Student: The target is a HicA family addiction module toxin from the unclassified Parcubacteria group.

Target sequence: MQPDIPSDCSQKRFLKACKKAGLIIDYYGGKGSHAKAIDPKTNQFITVQNKLHRIIIKEKIKILNAWGYIISL

Starting nanobody, numbered sequentially along the chain: QVQLQESGGGLVQAGSSLRLACAATGSTFGIAQMGWYRQAPGKQRGMVAIITIRGVARYADSVKGRFTISRDNAKNTVYLQMNSLKPEDTATYYCHALRVREVGGRAKEDDYWGQGTQVTVSS

In silico complex, binder last:
């Protein structure tokens, strides 16, 4: 359960939280300068934009929670 | 594509126990939740028990204390231990899985259902 979600968040802040949760971070995805947070158990990933608004933060966290990760921003 | 295969149903006397199992196969990554629902003739399908990938379980009030859900994430299998069965528990029991992944930058949720297994509890 993710009780507090900020109104927006930088890519750097979101990826730091992902890395702390155990995801593998690919900072340099040669397609359009977006980063990837990769689930090492499955090689599935989400994309992380330069700035994430609250709705997008919720979507990403929903996916990561479904994969078994708890994200603290 | 996720396929769900249930087993363990049958005809038993009131007070007996049964254990249902449901295995998920196919593209099983991202299964956030698995669970059991049941439907008796003329009634709507209702939640019995659900469990998340992190092991957090929820139960319908009518089964609390009698039924226990558990999950083996390595096998993508969910179990329902049903103790102290009552005639009111008679129903077709359906396995359910909720899969979540990212498609086009958005969360995509897909529901999968098994074919159902009959549980009949006689007095």
């Amino acid at each position: 359960m993710q009780p507090d979600i900020p109104s927006d968040c930088s890519q750097k802040r979101f990826l730091k939280a992902c890395k702390k949760a155990g995801l593998i971070i690919d900072y340099y995805g040669g397609k359009g300068s977006h980063a990837k947070a990769i689930d090492p158990k499955t090689n599935q990933f989400i994309t992380v934009q330069n700035k994430l608004h609250r709705i997008i933060i919720k979507e990403k966290i929903k996916i990561l929670n479904a994969w078994g990760y708890i994200i603290s921003l | 594509q996720v396929q769900l295969q249930e087993s363990g149903g049958g005809l038993v006397q009131a007070g007996s126990s049964l254990r249902l199992a449901c295995a998920a196969t196919g593209s099983t990554f991202g299964i956030a939740q698995m669970g059991w629902y049941r439907q008796a003739p003329g009634k709507q399908r209702g939640m019995v028990a659900i469990i998340t990938i992190r092991g957090v379980a929820r139960y319908a009030d009518s089964v609390k204390g009698r039924f226990t859900i558990s999950r083996d994430n390595a096998k993508n299998t969910v179990y329902l231990q049903m103790n102290s069965l009552k005639p009111e528990d008679t129903a077709t029991y359906y396995c359910h899985a909720l899969r979540v992944r990212e498609v086009g930058g958005r969360a995509k949720e897909d529901d999968y259902w098994g074919q159902g297994t009959q549980v009949t509890v006689s007095s």

Tutor: All the structures, and every verdict on how a change affects binding, are computed rather than measured.

Student: What does R54K do in the binder's CDR2?

Tutor: The mutant is predicted to bind more weakly than the starting design. R54 hydrogen-bonds to the backbone of target G68 and rests against I70. Lysine keeps the charge but may not reproduce the contacts of arginine's broad guanidinium group. That is an inference, since the mutant has no reliable pose.

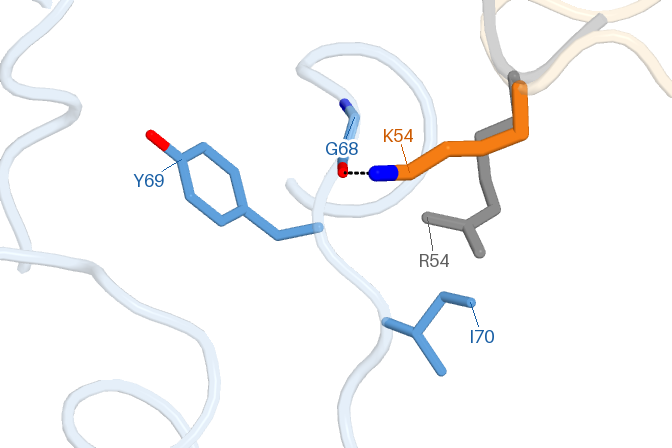
R54K near target G68, Y69 and I70, with the old side chain in gray, the new one in orange and target residues in blue. Each close-up shows one of several predicted models, with close polar atoms joined by dashes; the text follows the consensus of the predictions, so the two can differ.

Student: And V100Y, in CDR3?

Tutor: Predicted affinity falls. V100 sits against target I63 and A66, and its backbone hydrogen-bonds to W67. The tyrosine's placement is uncertain, but its ring may be too large for this spot on the target's helix.

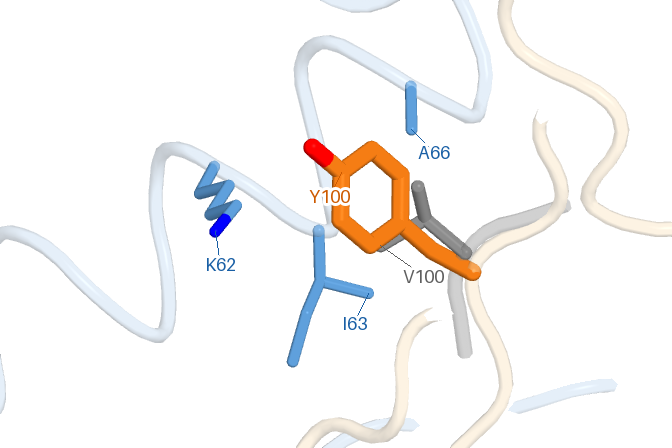
V100Y overlaid on the earlier pose, beside target K62, I63 and A66.

Student: What about R54Q together with R106K?

Tutor: Predicted binding is weaker. The pair replaces both the arginine at target G68 and CDR3's R106, which lies against target E59 and forms a salt bridge with it. With no trustworthy pose, the cost cannot be divided between them.

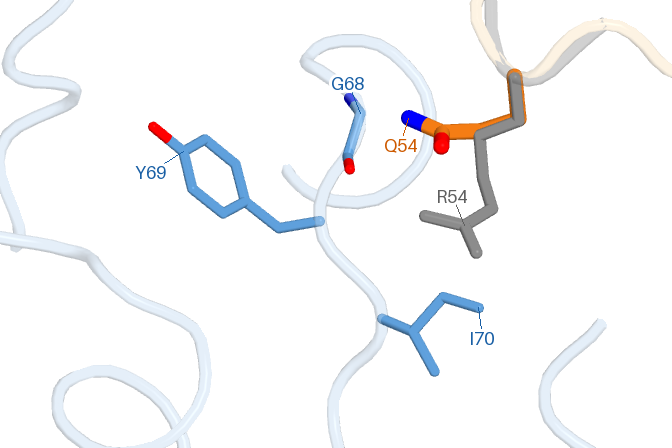
R54Q overlaid on the earlier pose, near target G68, Y69 and I70.

Student: How does F29N with E102L fare?

Tutor: It is predicted to bind more weakly. F29, in CDR1, touches target T42 and Q44. E102, in CDR3, lies against target I46 and I63, hydrogen-bonds to the backbone and side chain of T47, and forms a salt bridge with K60. Asparagine offers less packing surface and leucine cannot make those polar bonds, so either could contribute. The new contacts are unclear.

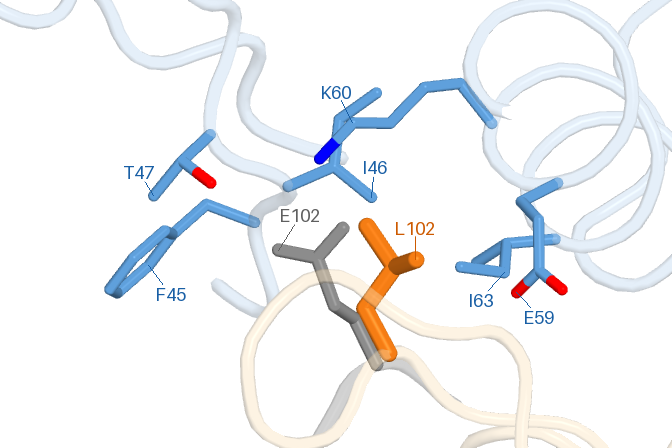
E102L placed on the earlier pose, among target I46, T47, K60 and I63.

Student: And E102W alone?

Tutor: Predicted affinity drops, so the starting design remains the current lead. No dependable pose emerges, but tryptophan adds bulk and removes the charge that pairs with target K60. Hydrophobic surface seems a poor replacement for glutamate's polar bonds.

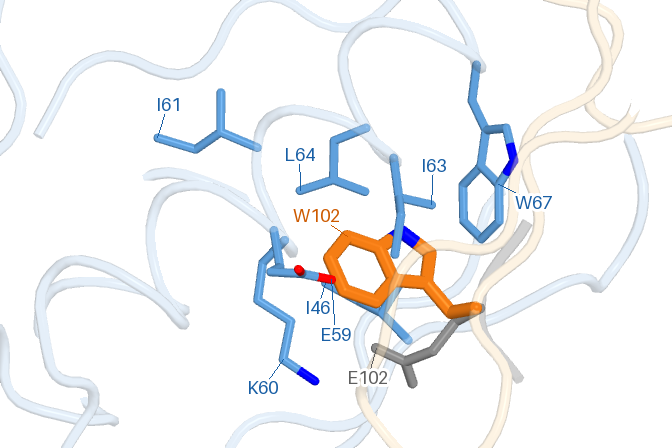
E102W placed on the earlier pose, near target I46, K60, I63 and W67.

Student: What happens with G105D in CDR3?

Tutor: This mutant is predicted to bind more tightly and becomes the current lead. Glycine only grazes target K60, whereas aspartate lies against it, forms a salt bridge with it, and hydrogen-bonds to T47 and Q49. Binder I53 also gains contact with target W67. A side chain able to reach this polar patch plausibly helps.

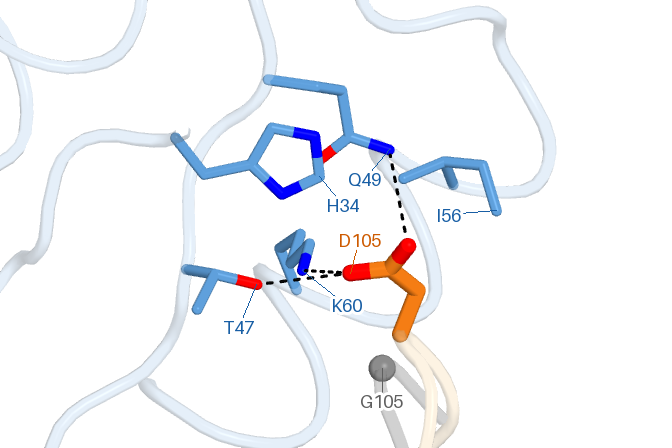
G105D with target H34, T47, Q49, I56 and K60.

Student: With D105 carried forward, what do G30D and E102V do?

Tutor: Predicted binding is far weaker. G30, in CDR1, only skims target Q44 and W67, and aspartate might crowd that spot. Valine cannot supply E102's bonds to target T47 and K60. The complex is too uncertain to separate these explanations.

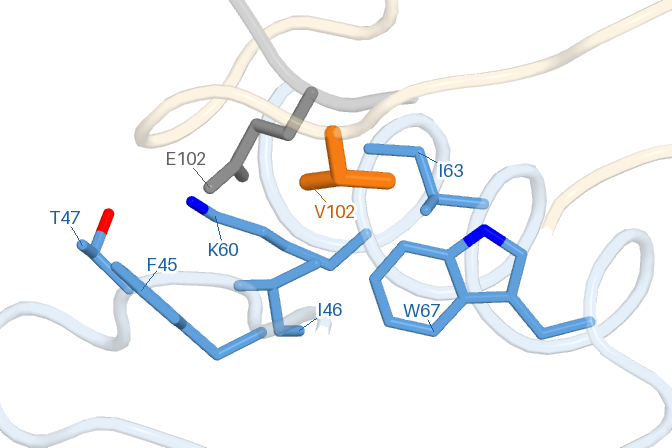
E102V overlaid on the earlier pose, among target I46, T47, K60 and I63.

Student: How about R54V with V100F?

Tutor: Predicted affinity falls sharply, and no convincing pose remains. Valine's side chain cannot hydrogen-bond to target G68, while phenylalanine may crowd I63 and A66. Both ideas fit the earlier single substitutions, though neither is isolated here.

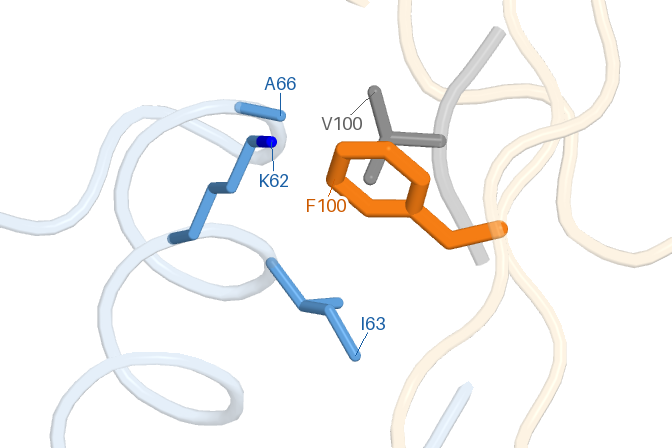
V100F beside target K62, I63 and A66.

Student: What does D105S do?

Tutor: Predicted binding is about the same, and the current lead keeps D105. Serine retains the hydrogen bond to target Q49 but gives up the contacts with T47 and K60. This suggests that the salt bridge from position 105 is dispensable, and that a small polar side chain can suffice.

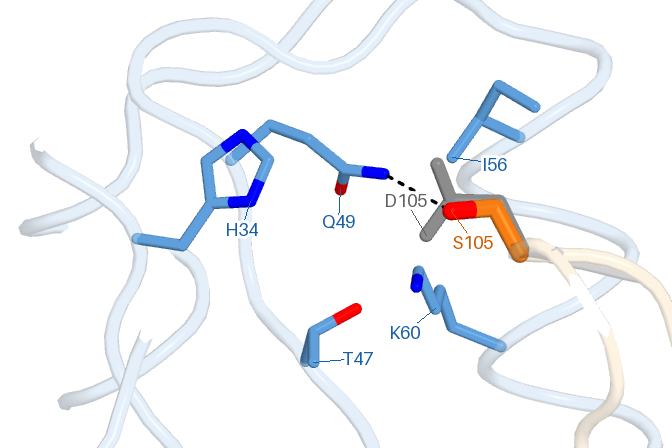
D105S with target H34, T47, Q49, I56 and K60.

Student: And V100W?

Tutor: The mutant is predicted to bind more weakly. Tryptophan cannot be placed with confidence, but as with tyrosine, the surface at target I63 and A66 seems to suit compact valine better than a large ring.

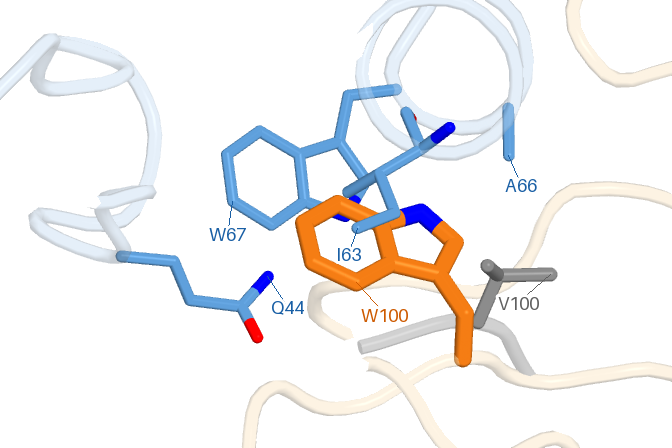
V100W placed on the earlier pose, near target Q44, I63, A66 and W67.

Student: What comes of E102G?

Tutor: Predicted affinity falls steeply. The pose is unresolved, but glycine has no side chain to cover target I46 and I63 or to bond with T47 and K60. It may also loosen the CDR3 loop.

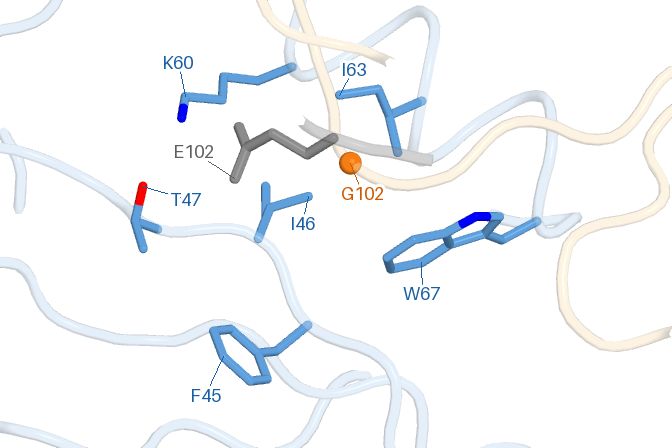
E102G overlaid on the earlier pose, among target I46, T47, K60 and I63.

Student: And E102F?

Tutor: Predicted binding is much weaker, again without a reliable structure. Phenylalanine could in principle touch the target's isoleucines, but it cannot replace the bonds to T47 and K60. Since both smaller and larger residues lose ground, glutamate's chemistry probably matters beyond its size.

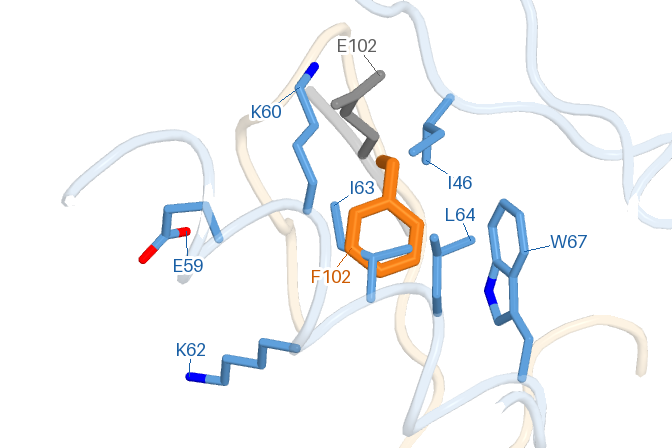
E102F overlaid on the earlier pose, near target I46, K60, I63 and W67.

Student: What does I31L do in CDR1?

Tutor: Predicted affinity rises, making this the current lead, with L31 and D105. Isoleucine has no consistent target contact, whereas leucine settles against target T42 and Q44, perhaps because it branches farther from the backbone. Other contacts shift too: binder F29 leaves target Q44, binder A32 leaves target A66, and R54 moves its hydrogen bond from target G68 to Y69. The gain may reflect the whole rearrangement.

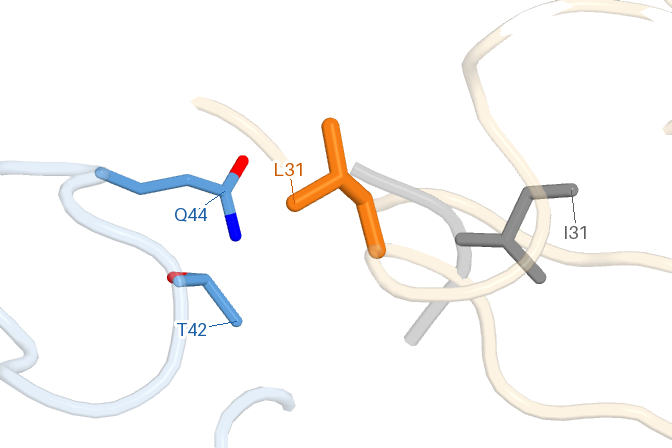
I31L beside target T42 and Q44, with the old binder overlaid on the new pose.

Student: What about L31Q combined with D105S?

Tutor: That pair is predicted to bind more weakly. Q31 still touches target Q44 but loses T42. S105 hydrogen-bonds to target Q49 in place of aspartate's contacts with T47, I56 and K60, and binder E102 loses its packing against K60. D105S alone changes little, which casts suspicion on glutamine, but that comparison comes from a design with I31.

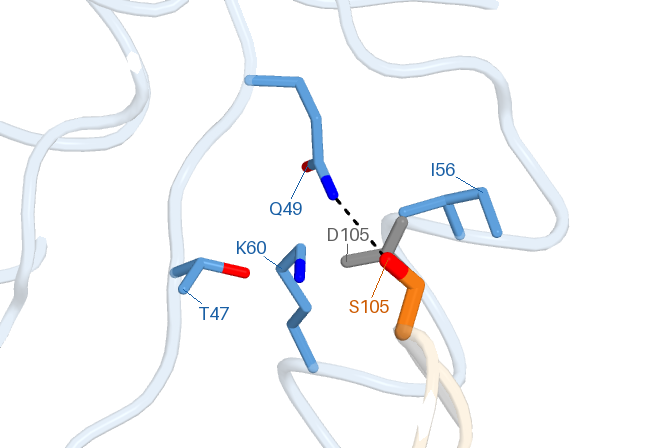
D105S with target T47, Q49, I56 and K60.

Student: How do R99E and R106N fare together in CDR3?

Tutor: Predicted affinity falls a long way. In the current lead, R99 only brushes target Q44, and R106 rests against target E59. Removing both positive charges and adding a negative one might disfavor the approach to E59, but with no credible new pose, the contacts do not explain so large a loss.

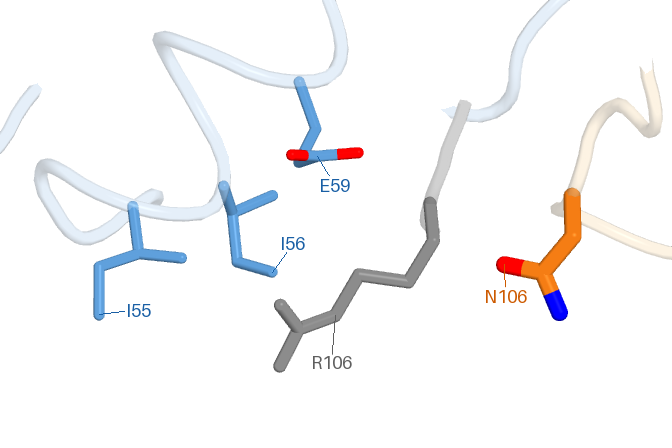
R106N placed on the earlier pose, near target I55, I56 and E59.

Student: And R106G by itself?

Tutor: Predicted binding is weaker. Arginine's packing against target E59 gives way to glancing contact with E59 and I63. Binder E102 and D105 both lose their packing against target K60, and D105 loses its hydrogen bond to T47. A substantial side chain at 106 may therefore help seat the neighboring loop.

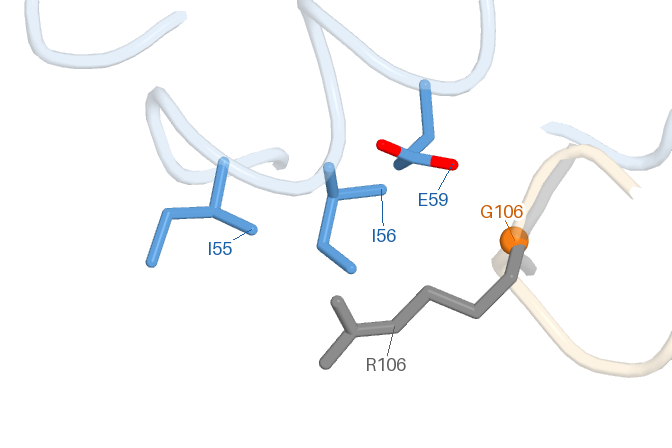
R106G near target I55, I56 and E59.

Student: What happens with L31F and R106Y?

Tutor: The mutant is predicted to bind more tightly and becomes the current lead. Y106 keeps the contact with target E59 and adds I56, a hydrophobic partner suited to its ring. F31 gives up leucine's contacts with target T42 and Q44 and finds no lasting replacement. Binder A32 returns to target A66, and R54 trades its bond with target Y69 for the G68 backbone and contact with I70. Tyrosine's added packing is a plausible cause, but neither substitution is tested alone.

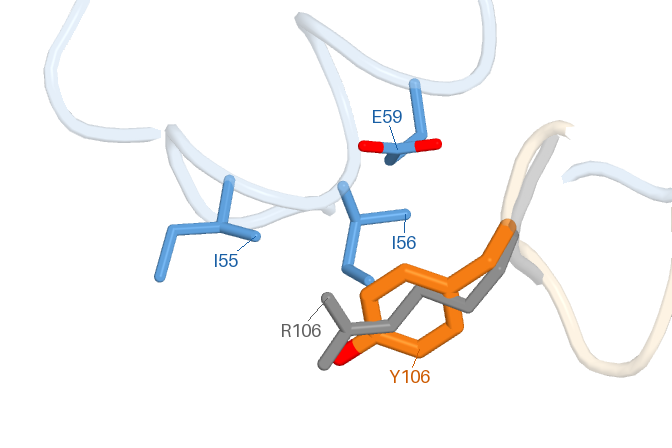
R106Y near target I55, I56 and E59.

Student: Which design comes out best overall?

Tutor: That one, which carries I31F, G105D and R106Y relative to the start. Its predicted binding is far stronger than the starting design's, with moderate confidence in the modelled interface.

Final sequence: QVQLQESGGGLVQAGSSLRLACAATGSTFGFAQMGWYRQAPGKQRGMVAIITIRGVARYADSVKGRFTISRDNAKNTVYLQMNSLKPEDTATYYCHALRVREVGDYAKEDDYWGQGTQVTVSS

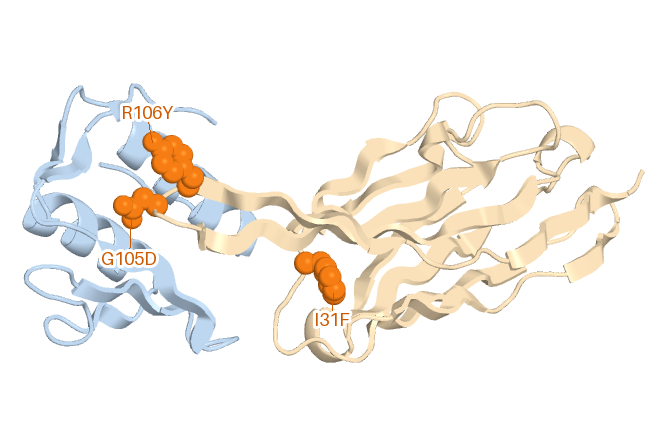
The final complex, with the target in pale blue, the binder in pale orange and side chains that differ from the start as orange spheres.

Student: So what does this target want from a binder?

Tutor: The predictions favor an interface carried mainly by CDR3. They prefer glutamate at 102, reaching target T47 and K60 across I46 and I63, and compact valine at 100, against I63 and A66. Position 105 suits a small polar residue, aspartate or, in at least one background, serine. Position 106 suits a large side chain that can lie along target E59, with tyrosine also reaching I56. Binder A107 contacts the same helix and E109 pairs with target K62, though neither is varied.

Outside CDR3, the predictions favor arginine at 54, beside the target loop from G68 to I70, and more tentatively a hydrophobic residue at 31. They argue against replacing E102 or R54, putting aromatic rings at 100, or stripping the side chain from 106.